# Editing a nanobody against a cyanobacterial DUF2288 domain-containing protein

Target: MSDLRAELTQSVDEAEWEWLIPHVQRDAVILVTPGLSLVDVGEALASDNSQSVQQWIDEQLITKPSIDQVGKWNGDRQKRFHTLILQPFVLVQEIAA

Starting nanobody, numbered sequentially like the target: QVQLVESGGGSVQPGESLRLSCQASGRLSDFFALAWYRQAPGKQRELVARIVGTVLITYGDSAWGRFTISRDNTRNTVYLQMTSLNVEDTAVYYCNGKRLDLPGGITLGEYWGRGTQVTVSS

Predicted starting complex, target first:
């Protein structure tokens, strides 16, 4: 495990949707599909692995939250997400129920 | 149109210091990653230093302990402070930036400066 990955793993946190709303409004939230590791995405963004990032974008495994998703979550503001802050962005992933 | 422009290169003697600057034409805060790379004649380009967000810093093996990367978003500038320079540090130094553009979906943008020459010779 690299030092970068260890630091990213320690930086993963949890937040309620309500906390994320301002970041959605500034177009800074990146949604990570449940099948993909939040730390893997953070590590690829933080390194020279642009190939994986591009592949995940092309396959829609990392996306911008859709209008429908935001509308749904606005009705459940205490819904929880795993978060990883890579300023200016916040990577988020739904917590499995 | 985003541009990155390096400055501060030049010729120095072994043991001396230089500070490189990279000025962004847009907002530096839009980049999630900023880095310095270098390429010596006949060698592959190598990472010198990278800062991700505001706090995650990685140094290449050749730079560790001698070089410091920093960013100043208010001046739209990223810096590379180089100390204890030796002849093996002679290279073209490139500023690099990565950002994600989200308004129309996610697009990964990677931007390179044209480079600044650093020459260390006695």
């Amino acid at each position: 495990m690299s030092d970068l990955r260890a630091e990213l793993t320690q930086s993963v946190d949890e937040a309620e949707w309500e906390w994320l709303i301002p970041h959605v409004q500034r177009d800074a939230v990146i949604l990570v599909t449940p099948g993909l590791s939040l730390v893997d995405v953070g590590e690829a963004l933080a390194s020279d692995n642009s190939q994986s990032v591009q592949q995940w974008i092309d396959e829609q495994l990392i996306t911008k939250p859709s209008i429908d998703q935001v509308g749904k979550w606005n009705g459940d503001r205490q819904k929880r997400f795993h978060t990883l802050i890579l300023q200016p962005f916040v990577l988020v992933q739904e917590i499995a129920a | 149109q985003v541009q990155l422009v390096e400055s501060g290169g030049g010729s120095v003697q072994p043991g001396e210091s230089l500070r490189l600057s990279c000025q962004a034409s847009g907002r530096l805060s839009d980049f999630f990653a900023l880095a310095w790379y270098r390429q010596a004649p006949g060698k592959q380009r190598e990472l010198v230093a990278r800062i991700v967000g505001t706090v995650l810093i990685t140094y290449g093996d050749s730079a560790w302990g001698r070089f410091t990367i920093s960013r100043d978003n208010t001046r739209n500038t990223v810096y590379l402070q180089m100390t204890s320079l030796n002849v093996e540090d002679t290279a073209v130094y490139y500023c690099n930036g990565k950002r994600l553009d989200l308004p129309g979906g996610i697009t990964l943008g990677e931007y390179w400066g044209r480079g600044t020459q650093v020459t260390v010779s006695s």

All structures and binding outcomes here come from computation rather than measurement.

## I106L

The starting design is the first incumbent, the running best on which each mutant is built and judged. Its CDR3 residue I106 rests against target I30, I57 and T63. What does leucine do here?

Prediction: The edit is deleterious. L106 adds target I62, but binder L102 loses its backbone hydrogen bond to target K64. Moving the side chain's branch point may shift the loop.

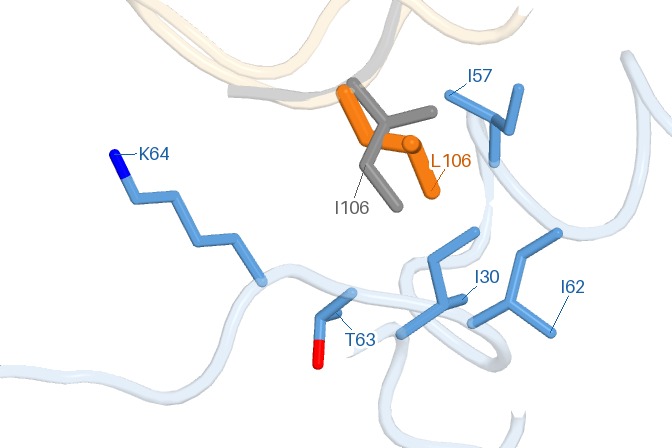
I106L beside target I30, I57, I62, T63 and K64, with the old side chain gray, the new one orange and target residues blue. Here and below, any dashes link polar atoms that lie close in one sampled model; the text follows the consensus of the predictions, so the two can differ.

## F32Y

In CDR1, F32 lies against target L45 and F89. How does an added hydroxyl fare?

Prediction: The effect is neutral. Y32 keeps both partners, and binder L56 picks up target L4. The ring probably does the same job either way.

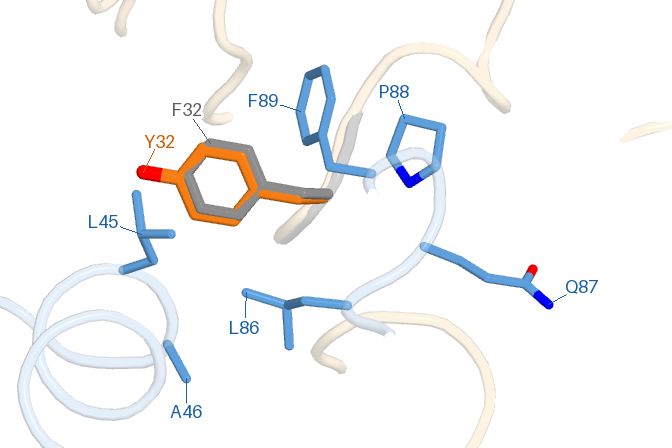
F32Y with target L45, L86 and F89.

## V52A

V52 in CDR2 contacts target A46 and L86. What follows from trimming it to alanine?

Prediction: This is strongly beneficial, and the mutant becomes the incumbent. A52 retains only target A46, while binder L56 gains target L4 and binder I106 gains target I62. A smaller side chain may let the surfaces settle together.

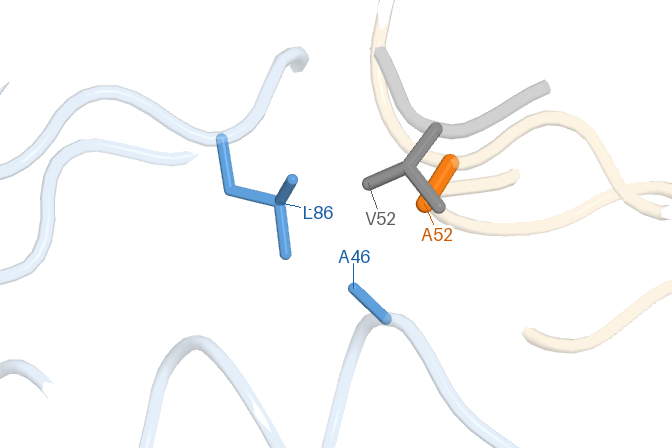
V52A with target A46 and L86.

## F31I

F31 in CDR1 only grazes target Q87 and P88. What happens with isoleucine?

Prediction: The swap is deleterious. I31 brushes only target P88, and binder L100 loses target I30. The ring may support the neighboring loops indirectly.

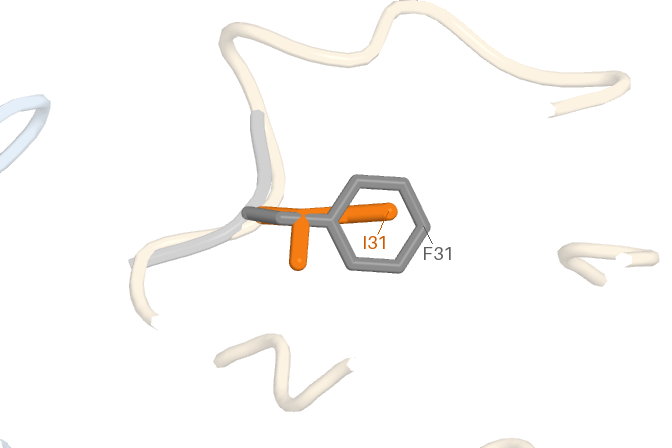
F31I, with no target residue near enough to draw.

## F32Y + I106L

Binder F32 meets target L45 and F89, and binder I106 now meets target I30, I57, I62 and T63. How do these edits fare together?

Prediction: The pair is neutral, so the incumbent stays. Y32 keeps its partners, L106 lets go of target I30, and binder L102 gains target K64. The changes may offset each other.

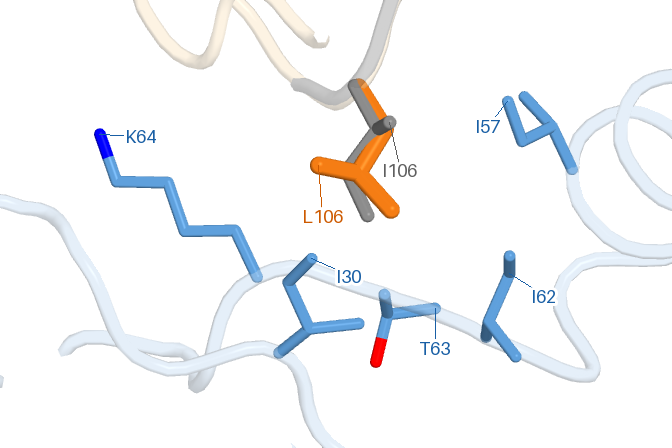
I106L with target I30, I57, I62, T63 and K64.

## D30V

D30 in CDR1 lightly touches target P88. Does replacing its charge with a hydrophobic group matter?

Prediction: The mutant comes out neutral. V30 is equally peripheral, which may explain the tolerance, although binder L100 and I106 both lose target I30.

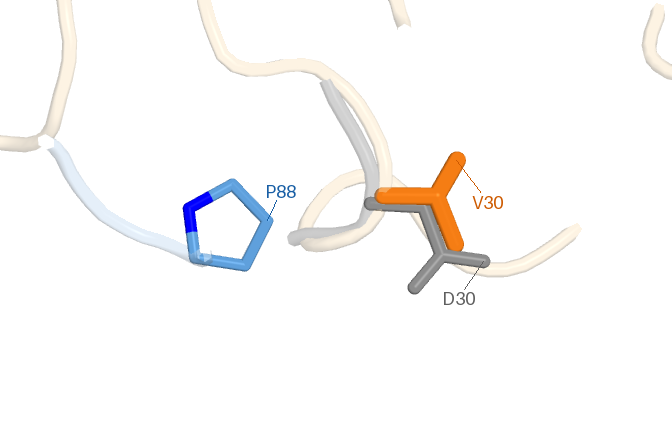
D30V near target P88.

## L56I + L108R

L56 in CDR2 covers target L4, E7 and L8, while L108 in CDR3 meets target S50 and V53. What do isoleucine and arginine bring?

Prediction: The combination is strongly deleterious, and no reliable binding arrangement emerges. A charge beside target V53 could be costly, but so could reshaping the side chain at binder position 56.

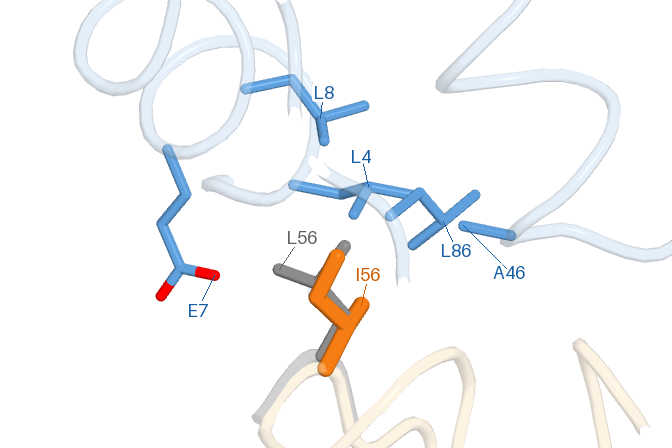
L56I with target L4, E7 and L8.

## F32Y + L108K

Binder F32 sits against target L45 and F89, and binder L108 against target S50 and V53. How do tyrosine and lysine compare?

Prediction: They are strongly deleterious, leaving the binder's placement uncertain. F32Y was tolerated earlier, so suspicion falls on lysine's charge at a partly hydrophobic site.

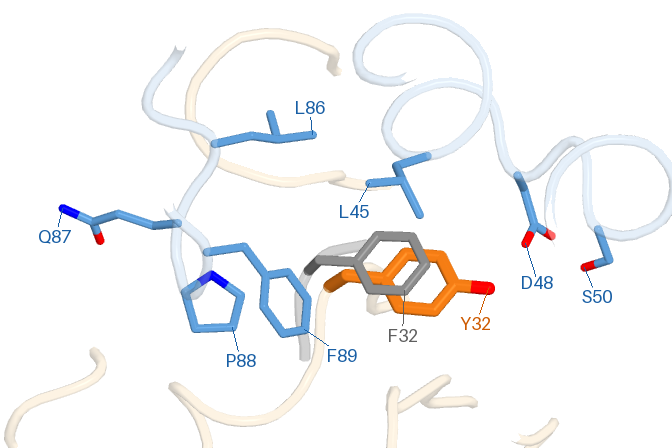
F32Y with target L45, L86 and F89.

## R50K + K98S

R50 in CDR2 contacts target S47 and forms a salt bridge with target D48. K98 in CDR3 hydrogen-bonds to target S50. What happens when both are shortened?

Prediction: The result is strongly deleterious. K50 keeps the salt bridge and S98 hydrogen-bonds to target D48, but binder framework residue Y37 loses its own bond to D48. Binder L56 also leaves target E7 and L8. The polar network may depend on the original side chains' reach.

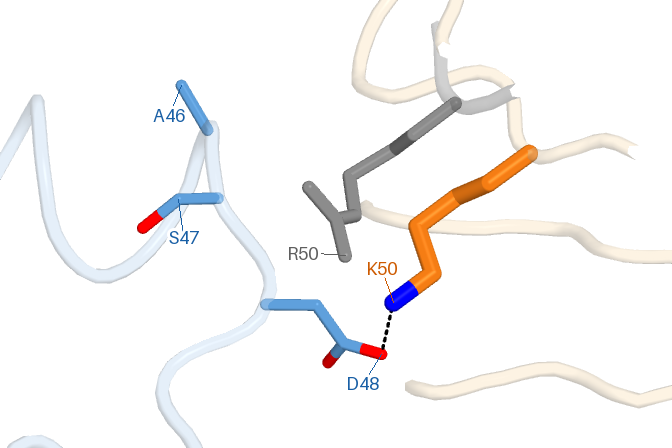
R50K with target A46, S47 and D48.

## S29E + L100Y + L102M

S29 in CDR1 skims target P88. In CDR3, L100 and L102 both contact target I30 and F89, and L102 also reaches target D27. What is the joint effect?

Prediction: A strongly deleterious mutant results, with no dependable model of the complex. Burying tyrosine's hydroxyl among hydrophobic residues is one possible cost, but the edits cannot be separated.

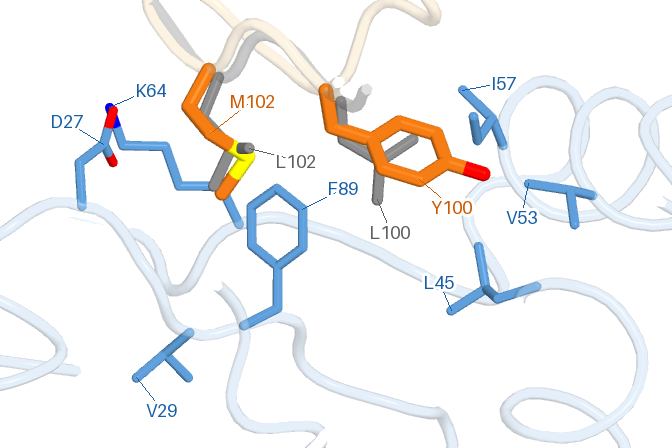
L100Y and L102M with target D27, L45, K64 and F89.

## F32W + L100M

Binder F32 and L100 share target F89, and touch target L45 and I30 respectively. How do a larger ring and a flexible chain fare?

Prediction: This pairing is strongly deleterious, and the binder finds no convincing position. Tryptophan may crowd the patch, or methionine may fill it poorly.

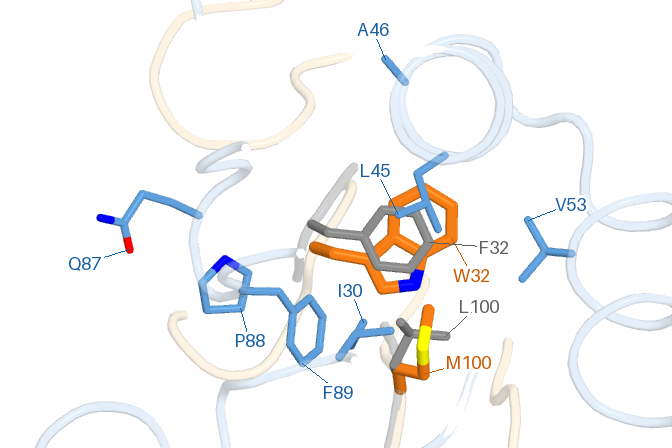
F32W and L100M with target I30, L45 and F89.

## I106L with A52 in place

Binder I106 contacts target I30, I57, I62 and T63. What does leucine alone do on the current incumbent?

Prediction: Here it is strongly deleterious. L106 loses target I30 and binder T54 loses target Q87, while binder L100 gains target L45. These modest shifts do not explain so large a drop, especially as the mutant that also carried F32Y was neutral.

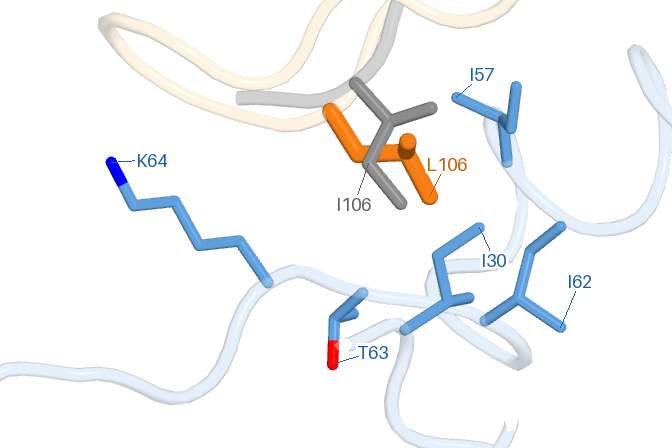
I106L with target I30, I57, I62 and T63.

## T54S + P103V + L108I

T54 in CDR2 rests on target Q87. In CDR3, P103 grazes target D27 and K64, and L108 meets target S50 and V53. Where do these edits lead?

Prediction: Together they are strongly deleterious. S54 and V103 make no lasting contact, and I108 shifts to target V53, Q54 and I57. Binder F32 loses target F89, and binder Y37 loses its bond to target D48. New contacts around target S47 and D48 suggest that the binder has slid.

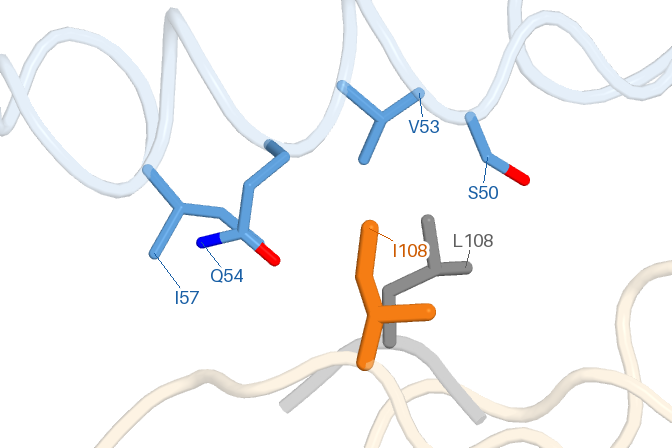
L108I with target S50, V53, Q54 and I57.

## G53H + L100I

G53 in CDR2 brushes target L86 and Q87, and binder L100 contacts target I30 and F89. What do histidine and isoleucine change?

Prediction: The outcome is strongly deleterious. H53 reaches target A46 and L86, and I100 adds target L45, but binder F32 and Y37 suffer the same losses as in the previous mutant. Bulk in place of glycine may displace the binder, though neither edit is isolated.

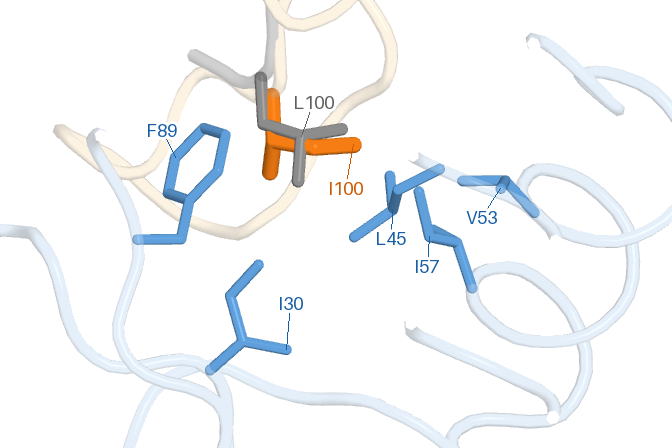
L100I with target I30, L45 and F89.

## L100F + I106L

Binder L100 and I106 both touch target I30, with L100 also on target F89 and I106 on target I57, I62 and T63. What about phenylalanine paired with leucine?

Prediction: The pair is beneficial and becomes the incumbent. F100 adds target L45, L106 adds target K64, and binder G104 forms a backbone hydrogen bond to K64. Binder F32 also gains target L86. Since I106L alone was unfavorable, the gain appears to need F100, whose ring may fill the hydrophobic patch better, perhaps in concert with L106.

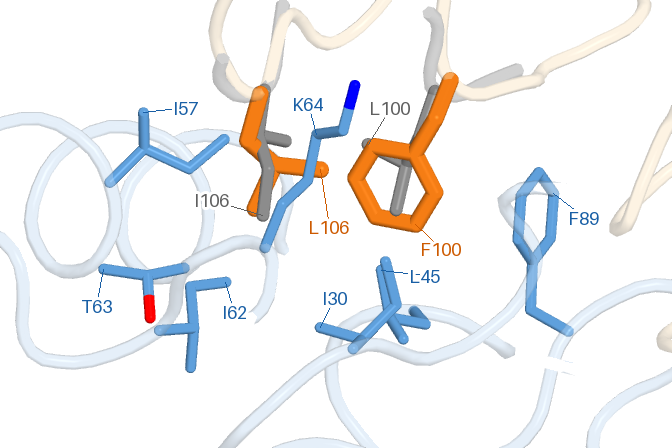
L100F and I106L with target I30, L45, I57, K64 and F89.

## P103A

P103 in CDR3 makes only glancing contact with target K64. What does alanine do in its place?

Prediction: The edit is beneficial and is carried forward. A103 still just brushes target K64. Binder L102 gains target I30, while binder G104 and L106 lose their links to K64. The contacts offer no clear explanation, although removing proline may let the loop relax.

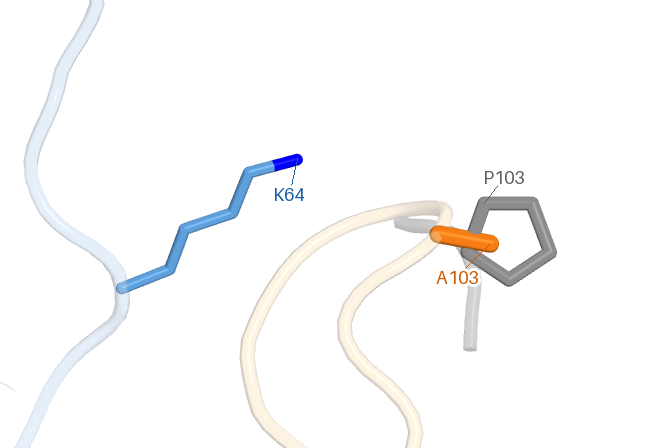
P103A near target K64.

## T54G

Binder T54 leans on target Q87. What happens without its side chain?

Prediction: Removal is neutral, and the incumbent keeps threonine. G54 only skims target Q87, suggesting that this contact contributes little.

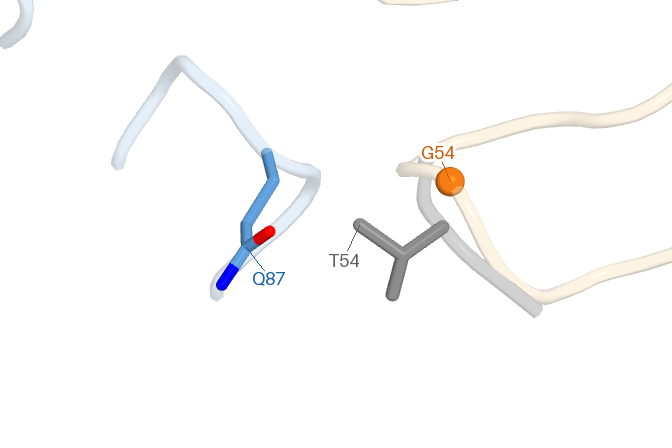
T54G near target Q87.

## A33L + R99S + G109L

A33 in CDR1 grazes target L45, while R99 and G109 in CDR3 have no consistent target partner. How does this trio fare?

Prediction: It is beneficial, giving a new incumbent. L33 contacts target A46 and D48, S99 brushes target F89, and L109 stays clear of the target. Binder K98 takes over the salt bridge to target D48 from binder R50. L33 may fill spare room, but no edit can be credited alone.

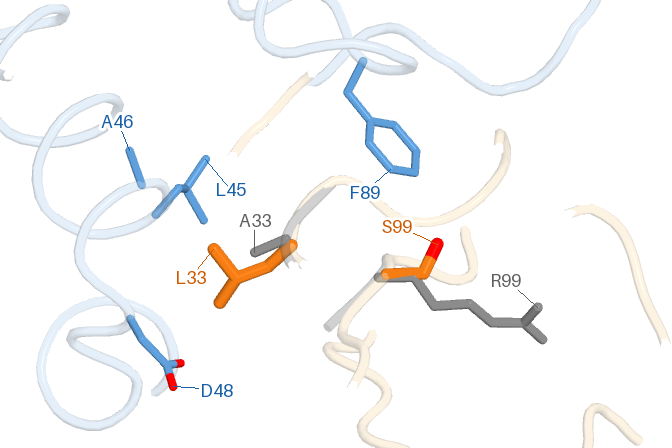
A33L and R99S with target L45, A46, D48 and F89.

## S99R + L108I

Binder S99 lightly touches target F89, and binder L108 lies against target S50. What comes of restoring arginine and introducing isoleucine?

Prediction: The mutant is deleterious. R99 has no stable partner, I108 moves to target V53 and I57, and binder F100 loses V53. Isoleucine may compete with the ring for space, though arginine could also contribute.

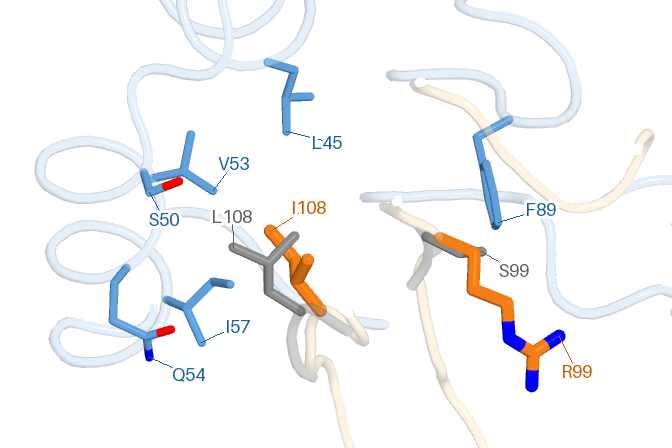
S99R and L108I with target S50, V53, I57 and F89.

## The final incumbent

The best design carries A33L + V52A + R99S + L100F + P103A + I106L + G109L. It is predicted to bind far better than the start, with a confidently modelled interface.

Final sequence: QVQLVESGGGSVQPGESLRLSCQASGRLSDFFLLAWYRQAPGKQRELVARIAGTVLITYGDSAWGRFTISRDNTRNTVYLQMTSLNVEDTAVYYCNGKSFDLAGGLTLLEYWGRGTQVTVSS

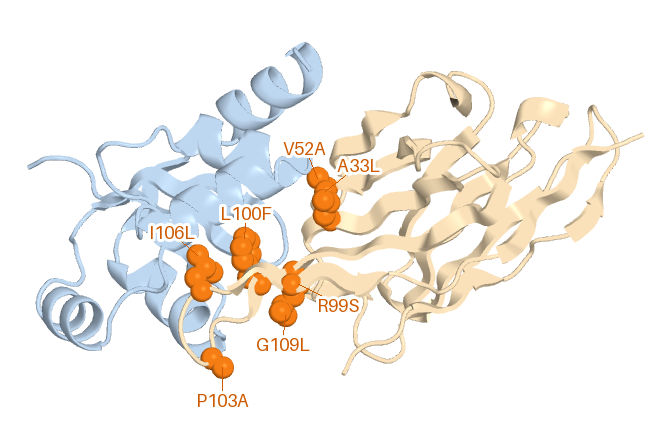
The final complex, with the target pale blue, the binder pale orange and side chains that differ from the start as orange spheres.

## What this target wants

The predictions favor hydrophobic coverage of target I30, L45, V53, L86 and F89 by binder F32 and F100. Tyrosine is tolerated at binder position 32. Binder L106 covers target I30, I57, I62 and T63, but is favored only alongside F100. Binder L102 anchors the loop through a backbone hydrogen bond to target K64, with alanine preferred over proline next door at 103.

Around target S47, D48 and S50, the favored designs keep binder Y37, R50 and K98, supplying hydrogen bonds and a positive partner for D48. Beside target A46, they favor small alanine at binder position 52 and, as part of a joint edit, leucine at 33. Binder L56 covers target L4, E7 and L8.

The predictions argue against isoleucine at binder position 31 and against I106L alone. They also caution against replacing L108, adding bulk at 32 or 53, shortening R50 and K98, or using tyrosine, methionine or isoleucine at 100, though those edits were only tried in combinations.